# Designing a minibinder for a PilZ domain-containing protein

Target, a PilZ domain-containing protein from Nitrospirota (possibly one domain of it): MMPPEQDDEKELQSRGRPRVPVDYPVRFTGEDGGSGRGVVRNLTLAGGEVESRIQLPIQARVRLQVQPPGARPPIIIALAIVRWKQGDRFGIEFVRFEGRAKDHLKDMLNQREGSHED

Starting minibinder, 91 residues: SEEEETEEELERNLRDAREFREYIDANLDWLKSLYKKGASLKNVKDVFNDDLEAIEEYVEQQKPKLRRLLLKTLNYFRREFKKWYEEIEAQ

Predicted complex (target, then binder):
């Protein structure tokens, strides 16, 4: 049985859940304090794609602060791991959420899925 | 214009303020941990200033009753980081 992860690009993520297209600002910070900014281009509860000029190595461990629109608090992923990169984009797996961030992300994604069906 | 707050509004605001305080405490701990793991003090201060700017914007968007509660925690964030930063500089 062959692991399909990198050869299949992002098929596993797209097969598991619909990705919700977004354009939310994100800040990310590595364990050495190096930081960067970007835009999240799609999200699920398990991860997302970030567009940024800052290059992160595969397996980089980062804290993410995703800013949804409106008067909503930032969504904090206390630990995320870079799983792939291609050009100015990288794919991130969410490993651990801060506080109630996972519940907030779930609520946001459910609202977006309702709007998307229009 | 802030005279009457329903019990439901009060409970919601107190919950949001508690979650905000938890976020601020976690953020302070994380900033300090960056330094302990070898980040430069300048990098940590730059990250703090970026966080502060975003947090200030969030606080300013809230309705007056909630905003007043969050301002107390925002001032706590500023004060605690400054205190820690000065302790590190004195070493």
């Amino acid at each position: 049985m062959m692991p399909p992860e990198q050869d299949d690009e992002k098929e596993l993520q797209s097969r598991g859940r619909p990705r919700v297209p977004v354009d939310y600002p994100v800040r990310f910070t590595g364990e050495d304090g190096g930081s960067g900014r970007g835009v999240v281009r799609n999200l699920t509860l398990a991860g997302g794609e970030v567009e940024s000029r800052i290059q992160l190595p595969i397996q980089a461990r980062v804290r993410l602060q995703v800013q949804p629109p409106g008067a909503r608090p930032p969504i904090i992923i206390a630990l995320a791991i870079v799983r792939w990169k291609q050009g100015d984009r990288f794919g991130i797996e969410f490993v651990r959420f801060e506080g109630r961030a996972k519940d907030h992300l779930k609520d946001m994604l459910n609202q977006r899925e309702g709007s998307h069906e229009d | 214009s802030e005279e009457e707050e329903t019990e439901e509004e009060l409970e919601r605001n107190l919950r949001d303020a508690r979650e905000f305080r938890e976020y601020i405490d976690a953020n302070l701990d994380w900033l300090k941990s960056l330094y302990k793991k070898g980040a430069s003090l300048k990098n940590v201060k730059d990250v703090f200033n970026d966080d502060l700017e975003a947090i200030e914007e969030y606080v300013e968007q809230q309705k007056p009753k909630l905003r007043r509660l969050l301002l107390k925690t925002l001032n706590y964030f500023r004060r605690e980081f400054k205190k820690w930063y000065e302790e590190i500089e004195a070493q």

Every structure here is a computed model of target and binder, and every outcome is a prediction rather than a measurement.

Round 1. Problem: How does binding shift, if at all, with the binder mutation A39V? Solution: Predicted binding shifts sharply upward. In a binder loop, A39 only grazes the target's D32 and G33, whereas valine rests against D32, probably because its extra methyl groups extend its reach. Elsewhere, binder E19 leaves target R100 for P73, and binder Y23 settles against target Q65 and P73. A39V is carried forward into the parent sequence.

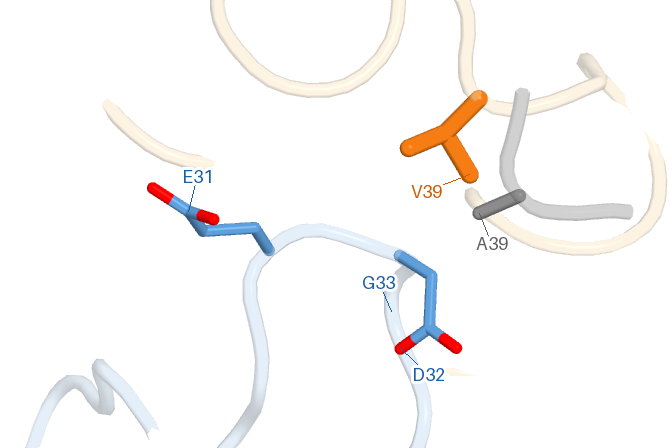
A39V beside target E31, D32 and G33, with the old side chain in gray, the new one in orange and target residues in blue. In every panel, a dashed line is a polar contact in that particular model; only those that persist from model to model count as bonds in the text.

Round 2. Problem: What happens to affinity when W30F and D50E are introduced? Solution: Predicted affinity falls. In the binder's first helix, phenylalanine keeps tryptophan's contacts with target T29 and R63. In the second helix, E50 hydrogen-bonds to target S35, which D50 only brushes. The smaller ring may cover its patch less well, but neither mutation is tested alone. The parent sequence stays.

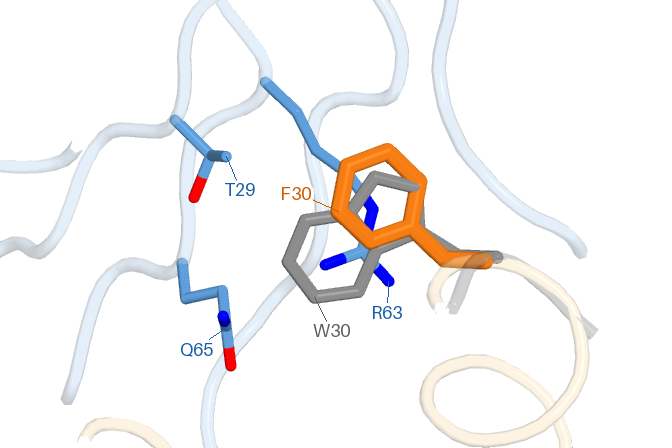
W30F with target T29, R63 and Q65.

Round 3. Problem: Would D46R be a gain or a loss for binding? Solution: A large predicted loss. Neither side chain at this second-helix position holds a steady contact with the target, so the contacts do not explain the result. One possibility is that reversing the charge is unwelcome near an arginine-rich target surface.

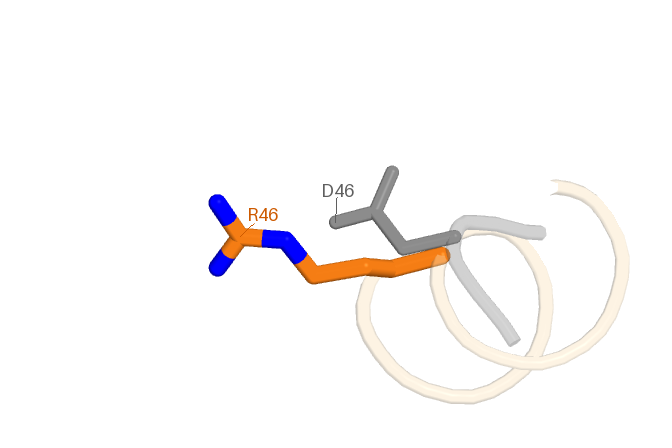
D46R, with no target residue near enough to be drawn.

Round 4. Problem: Is complex formation favored or disfavored by D51A? Solution: Strongly disfavored, the models say. From the second helix, D51 forms a salt bridge with target R27 and a hydrogen bond with target Q65. Alanine can make neither, and the variant cannot be placed reliably on the target. The carboxylate looks like an anchor for the interface.

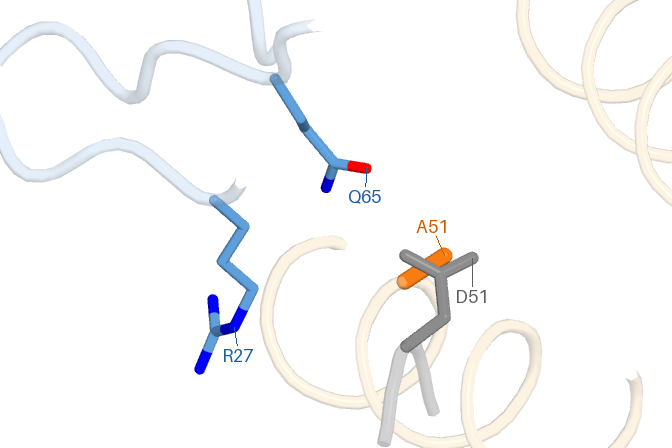
D51A with target R27 and Q65.

Round 5. Problem: Does the variant with E19N and E22T bind more tightly or more loosely than the parent sequence? Solution: Far more loosely, by prediction. In the first helix, E19 pairs with target R72 and lies against P73 and H104, while E22 has no steady partner. The variant has no convincing bound arrangement. Removing negative charge may matter, though the two mutations cannot be separated.

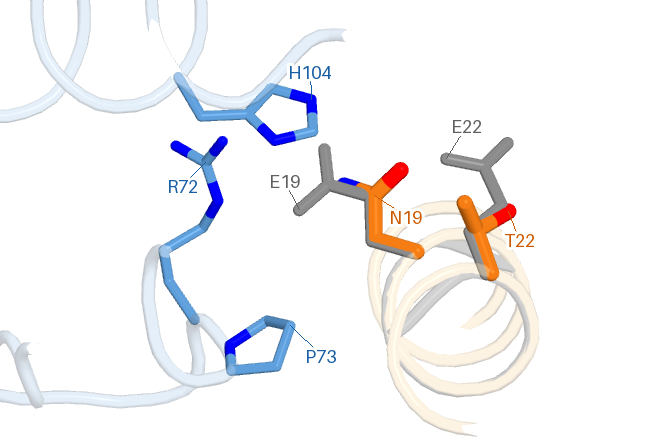
E19N and E22T laid onto the parent's pose, with target R72, P73 and H104.

Round 6. Problem: Which way, if any, does Y23L shift binding? Solution: Computed binding shifts far downward. Y23, in the first helix, hydrogen-bonds to target R27 and Q65 and nestles against Q65, P73, P74 and I76. Leucine keeps only the I76 contact, and binder D51 also loses its bonds to R27 and Q65. The tyrosine seems to support a polar network beyond its own contacts.

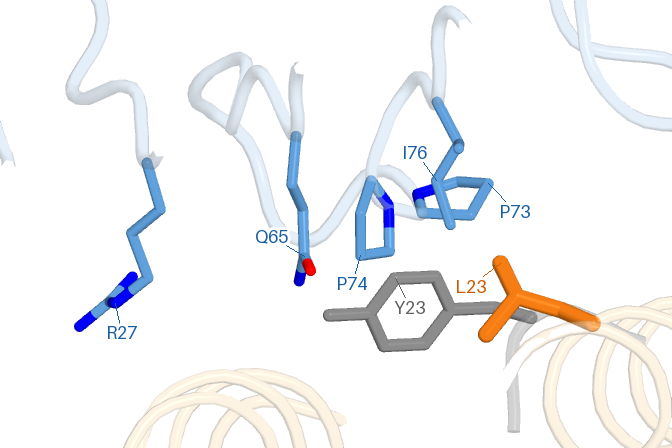
Y23L with target R27, Q65, P73, P74 and I76.

Round 7. Problem: What do Y23W and Y58E together do to affinity? Solution: Predicted affinity falls steeply, and no dependable complex emerges. Tryptophan is bulkier than Y23 and lacks its hydroxyl. In the second helix, glutamate replaces a tyrosine that lies along target A71, R72 and P73 and hydrogen-bonds to the A71 backbone. Either mutation could be responsible.

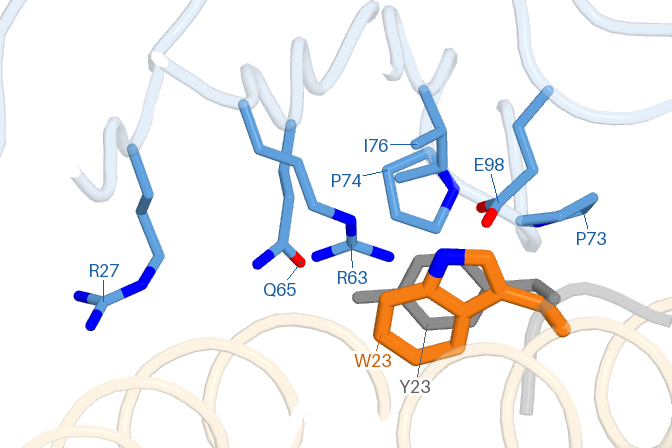
Y23W amid target residues including R27, Q65, P73, P74 and I76.

Round 8. Problem: Is Y23I a gain or a loss for binding? Solution: A heavy loss in the models. Isoleucine only skims target P74 and I76, and cannot make tyrosine's hydrogen bonds to R27 and Q65. Binder V47 and A54 also slip off target G33 and R27, respectively. As with leucine, being hydrophobic appears insufficient here.

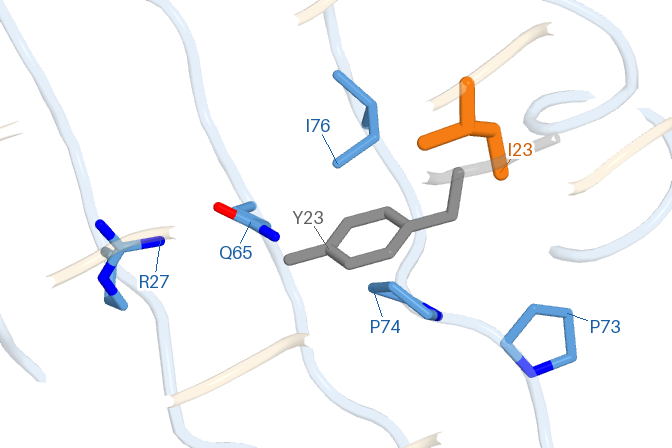
Y23I with target R27, Q65, P73, P74 and I76.

Round 9. Problem: Does F20D favor or disfavor the complex? Solution: It is predicted to disfavor it strongly, leaving the binder's placement uncertain. F20, in the first helix, only brushes target P73, so lost contact explains little. A charge in place of a hydrophobic ring may instead disturb the binder's own helix packing.

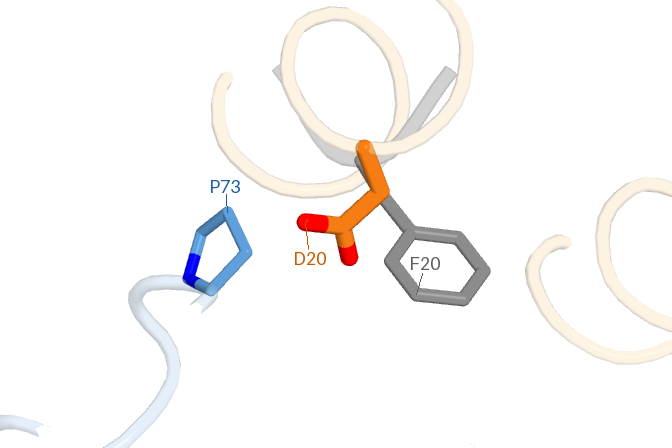
F20D laid onto the parent's pose, with target P73.

Round 10. Problem: Does the D51N variant bind more tightly or more loosely than the parent sequence? Solution: It is expected to bind much more loosely. Asparagine has nearly aspartate's shape, yet it loses the salt bridge to target R27 and hardly reaches Q65. Binder D50 picks up target R27 and R37 without rescuing the design, suggesting that the charge is needed at position 51 itself.

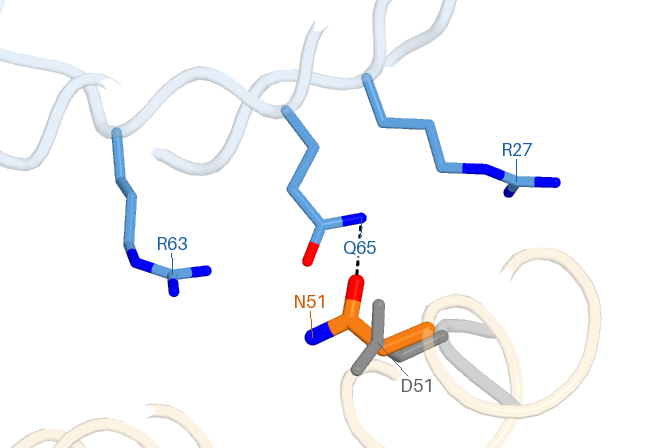
D51N with target R27, R63 and Q65.

Round 11. Problem: How does binding shift, if at all, with I55A? Solution: Predicted binding stays about level. I55, in the second helix, only grazes target R27, and alanine has no steady contact, so there is probably little to lose. Binder E22 gains a salt bridge to target R100, and binder D50 to R27 and R37, with no net benefit. The parent sequence keeps I55.

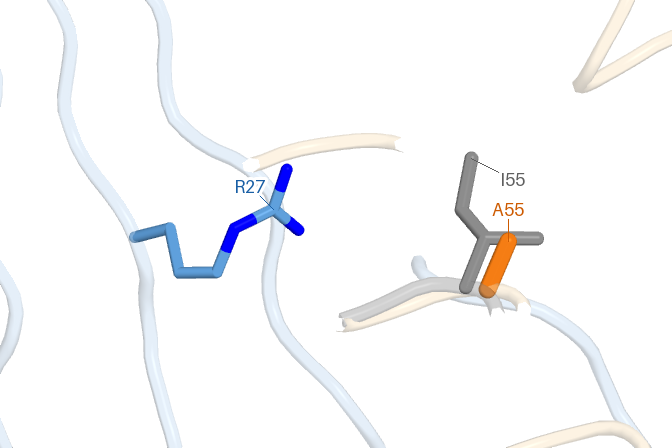
I55A with target R27.

Round 12. Problem: What happens to affinity with N27D and E57Y? Solution: Computed affinity drops sharply, with no trustworthy bound structure. In the parent, first-helix N27 hydrogen-bonds to target R63, and second-helix E57 lightly touches target R37. Aspartate gives up the amide's hydrogen-bond donor, while tyrosine trades charge for bulk. Which matters more is unresolved.

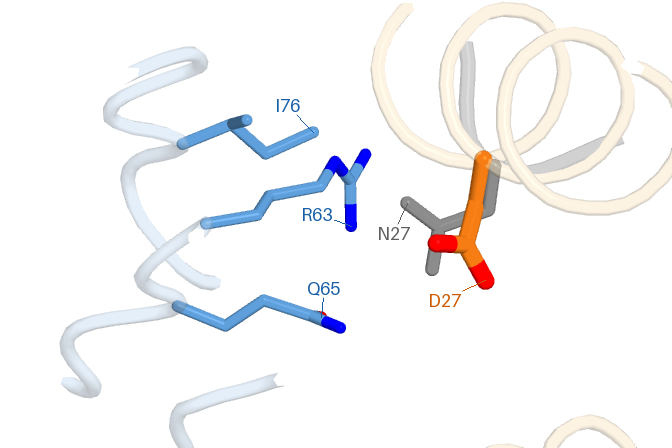
N27D laid onto the parent's pose, with target R63, Q65 and I76.

Round 13. Problem: Would F20Y with A54L be a gain or a loss for binding? Solution: A large predicted loss. F20 sits at the edge of target P73, and A54, in the second helix, rests on target R27. Both side chains grow, but the variant finds no reliable fit, so there are no new contacts to show which is at fault.

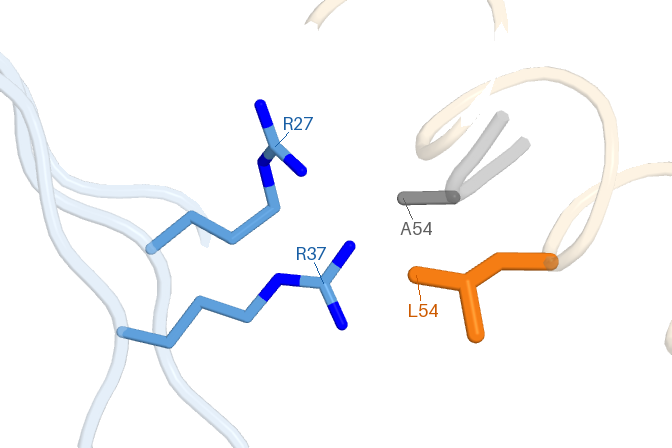
A54L with target R27 and R37.

Round 14. Problem: Is complex formation favored or disfavored by Y23F and L66A? Solution: Strongly disfavored in the prediction, which yields no settled pose. Phenylalanine keeps Y23's ring but lacks the hydroxyl for bonding to target R27 and Q65. That fits the other results at position 23, although shortening L66, a third-helix residue that skims target A71, may also contribute.

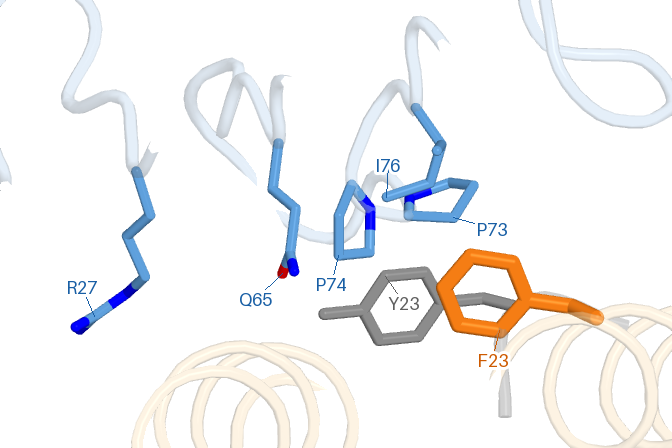
Y23F with target R27, Q65, P73, P74 and I76.

Round 15. Problem: With V39A and D51A, does the binder hold on more tightly or more loosely than the parent sequence? Solution: Far more loosely, as modeled. Position 39 returns to grazing target D32 and G33, while A51 loses the salt bridge to target R27 and the hydrogen bond to Q65. The binder also shifts on the target. Rounds 1 and 4 suggest that both mutations carry a cost.

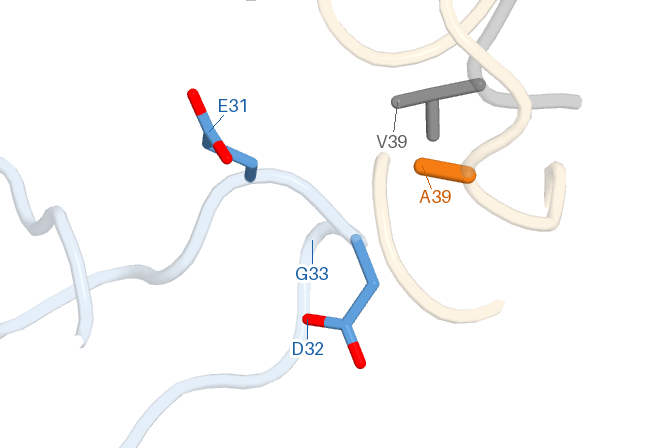
V39A with target E31, D32 and G33.

Round 16. Problem: How do D51S and A54I shift binding, if at all? Solution: Predicted binding shifts steeply downward. Serine keeps a hydrogen bond to target Q65 but loses the R27 salt bridge. Isoleucine reaches beyond alanine's R27 contact to target Q65, Q67 and P74. The added packing apparently cannot replace the charge, though isoleucine's own effect is not isolated.

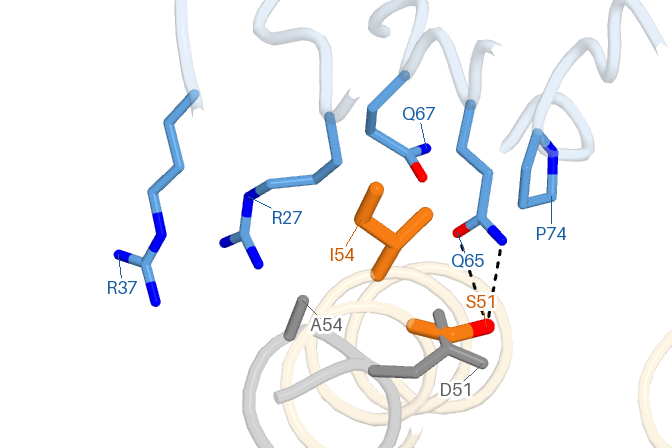
A54I and D51S with target R27, R37, Q65, Q67 and P74.

Round 17. Problem: What does A26G do to affinity? Solution: Modeled affinity falls a long way. A26, in the first helix, sets its methyl group against target E98. Glycine loses that contact and only brushes target R63, while binder Y23 stops packing against target Q65. Glycine's flexibility may also loosen the helix.

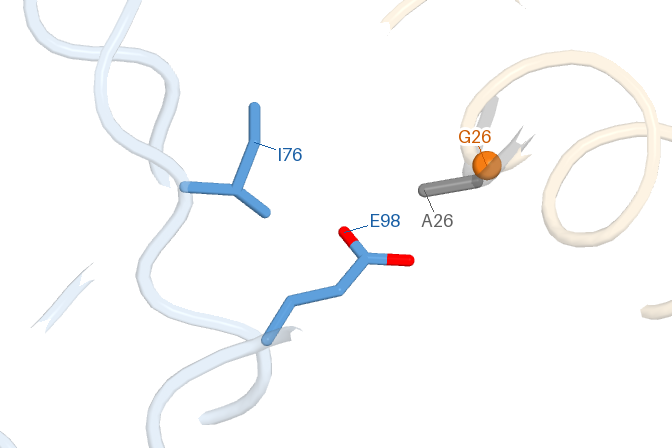
A26G with target I76 and E98.

Round 18. Problem: Is V47Q a gain or a loss for binding? Solution: A large computed loss. V47, in the second helix, sits against target G33, whereas glutamine leans on target T29 instead. A compact hydrophobic group probably suits the close approach to a glycine better than a long polar one does.

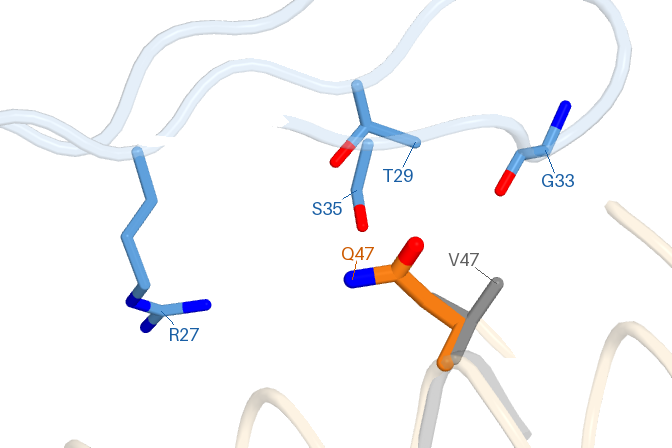
V47Q with target R27, T29, G33 and S35.

Round 19. Problem: Do E19T and A54F favor or disfavor complex formation? Solution: They are predicted to favor it, and both are kept. T19 gives up the salt bridge to target R72 but still touches P73 and H104. F54 keeps alanine's contact with target R27 and spreads across P25, V26, R37, Q65, Q67 and P74. Binder V47 also gains a backbone hydrogen bond to target R27. A flat ring covering the target's strands is a plausible cause, but neither mutation is tested alone.

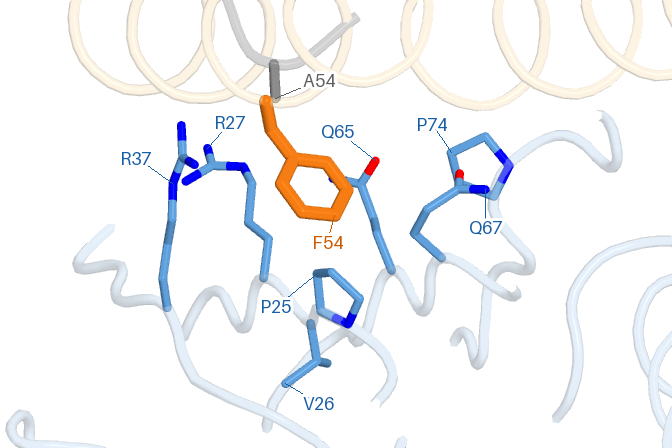
A54F with target P25, V26, R27, R37, Q65, Q67 and P74.

The best design of the series carries E19T, A39V and A54F. It ranks far above the start, and its interface is predicted with confidence.

Final sequence: SEEEETEEELERNLRDARTFREYIDANLDWLKSLYKKGVSLKNVKDVFNDDLEFIEEYVEQQKPKLRRLLLKTLNYFRREFKKWYEEIEAQ

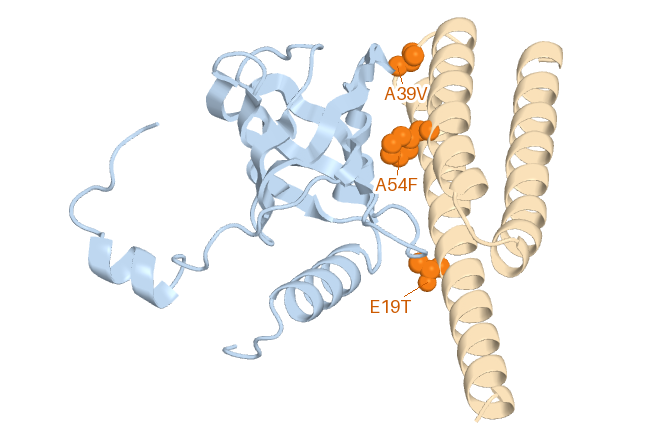
The final complex, with the target in pale blue, the binder in pale orange and side chains that differ from the start as orange spheres.

What does this target want from a binder? The predictions favor an interface built around its R27 and Q65, met by a negatively charged aspartate at binder position 51 and a tyrosine at 23, whose ring and hydroxyl both appear useful. Other binder aromatics surround them: W30 on target T29 and R63, Y58 along the target loop from A71 to P74, and F54 across the strands, favored in combination with T19. Compact hydrophobic side chains suit binder positions 26, 39 and 47, facing target E98, D32 and G33, while binder N27 supplies hydrogen bonds to target R63 and Q65.

The predictions argue against neutralizing binder D51 or replacing Y23, and against aspartate at 20, glycine at 26, arginine at 46 or glutamine at 47. Leucine and isoleucine at 54 appear only in pairs that fare badly, so their own effects remain open. Position 55 tolerates alanine, and extra salt bridges elsewhere do not seem to make up for a disrupted center.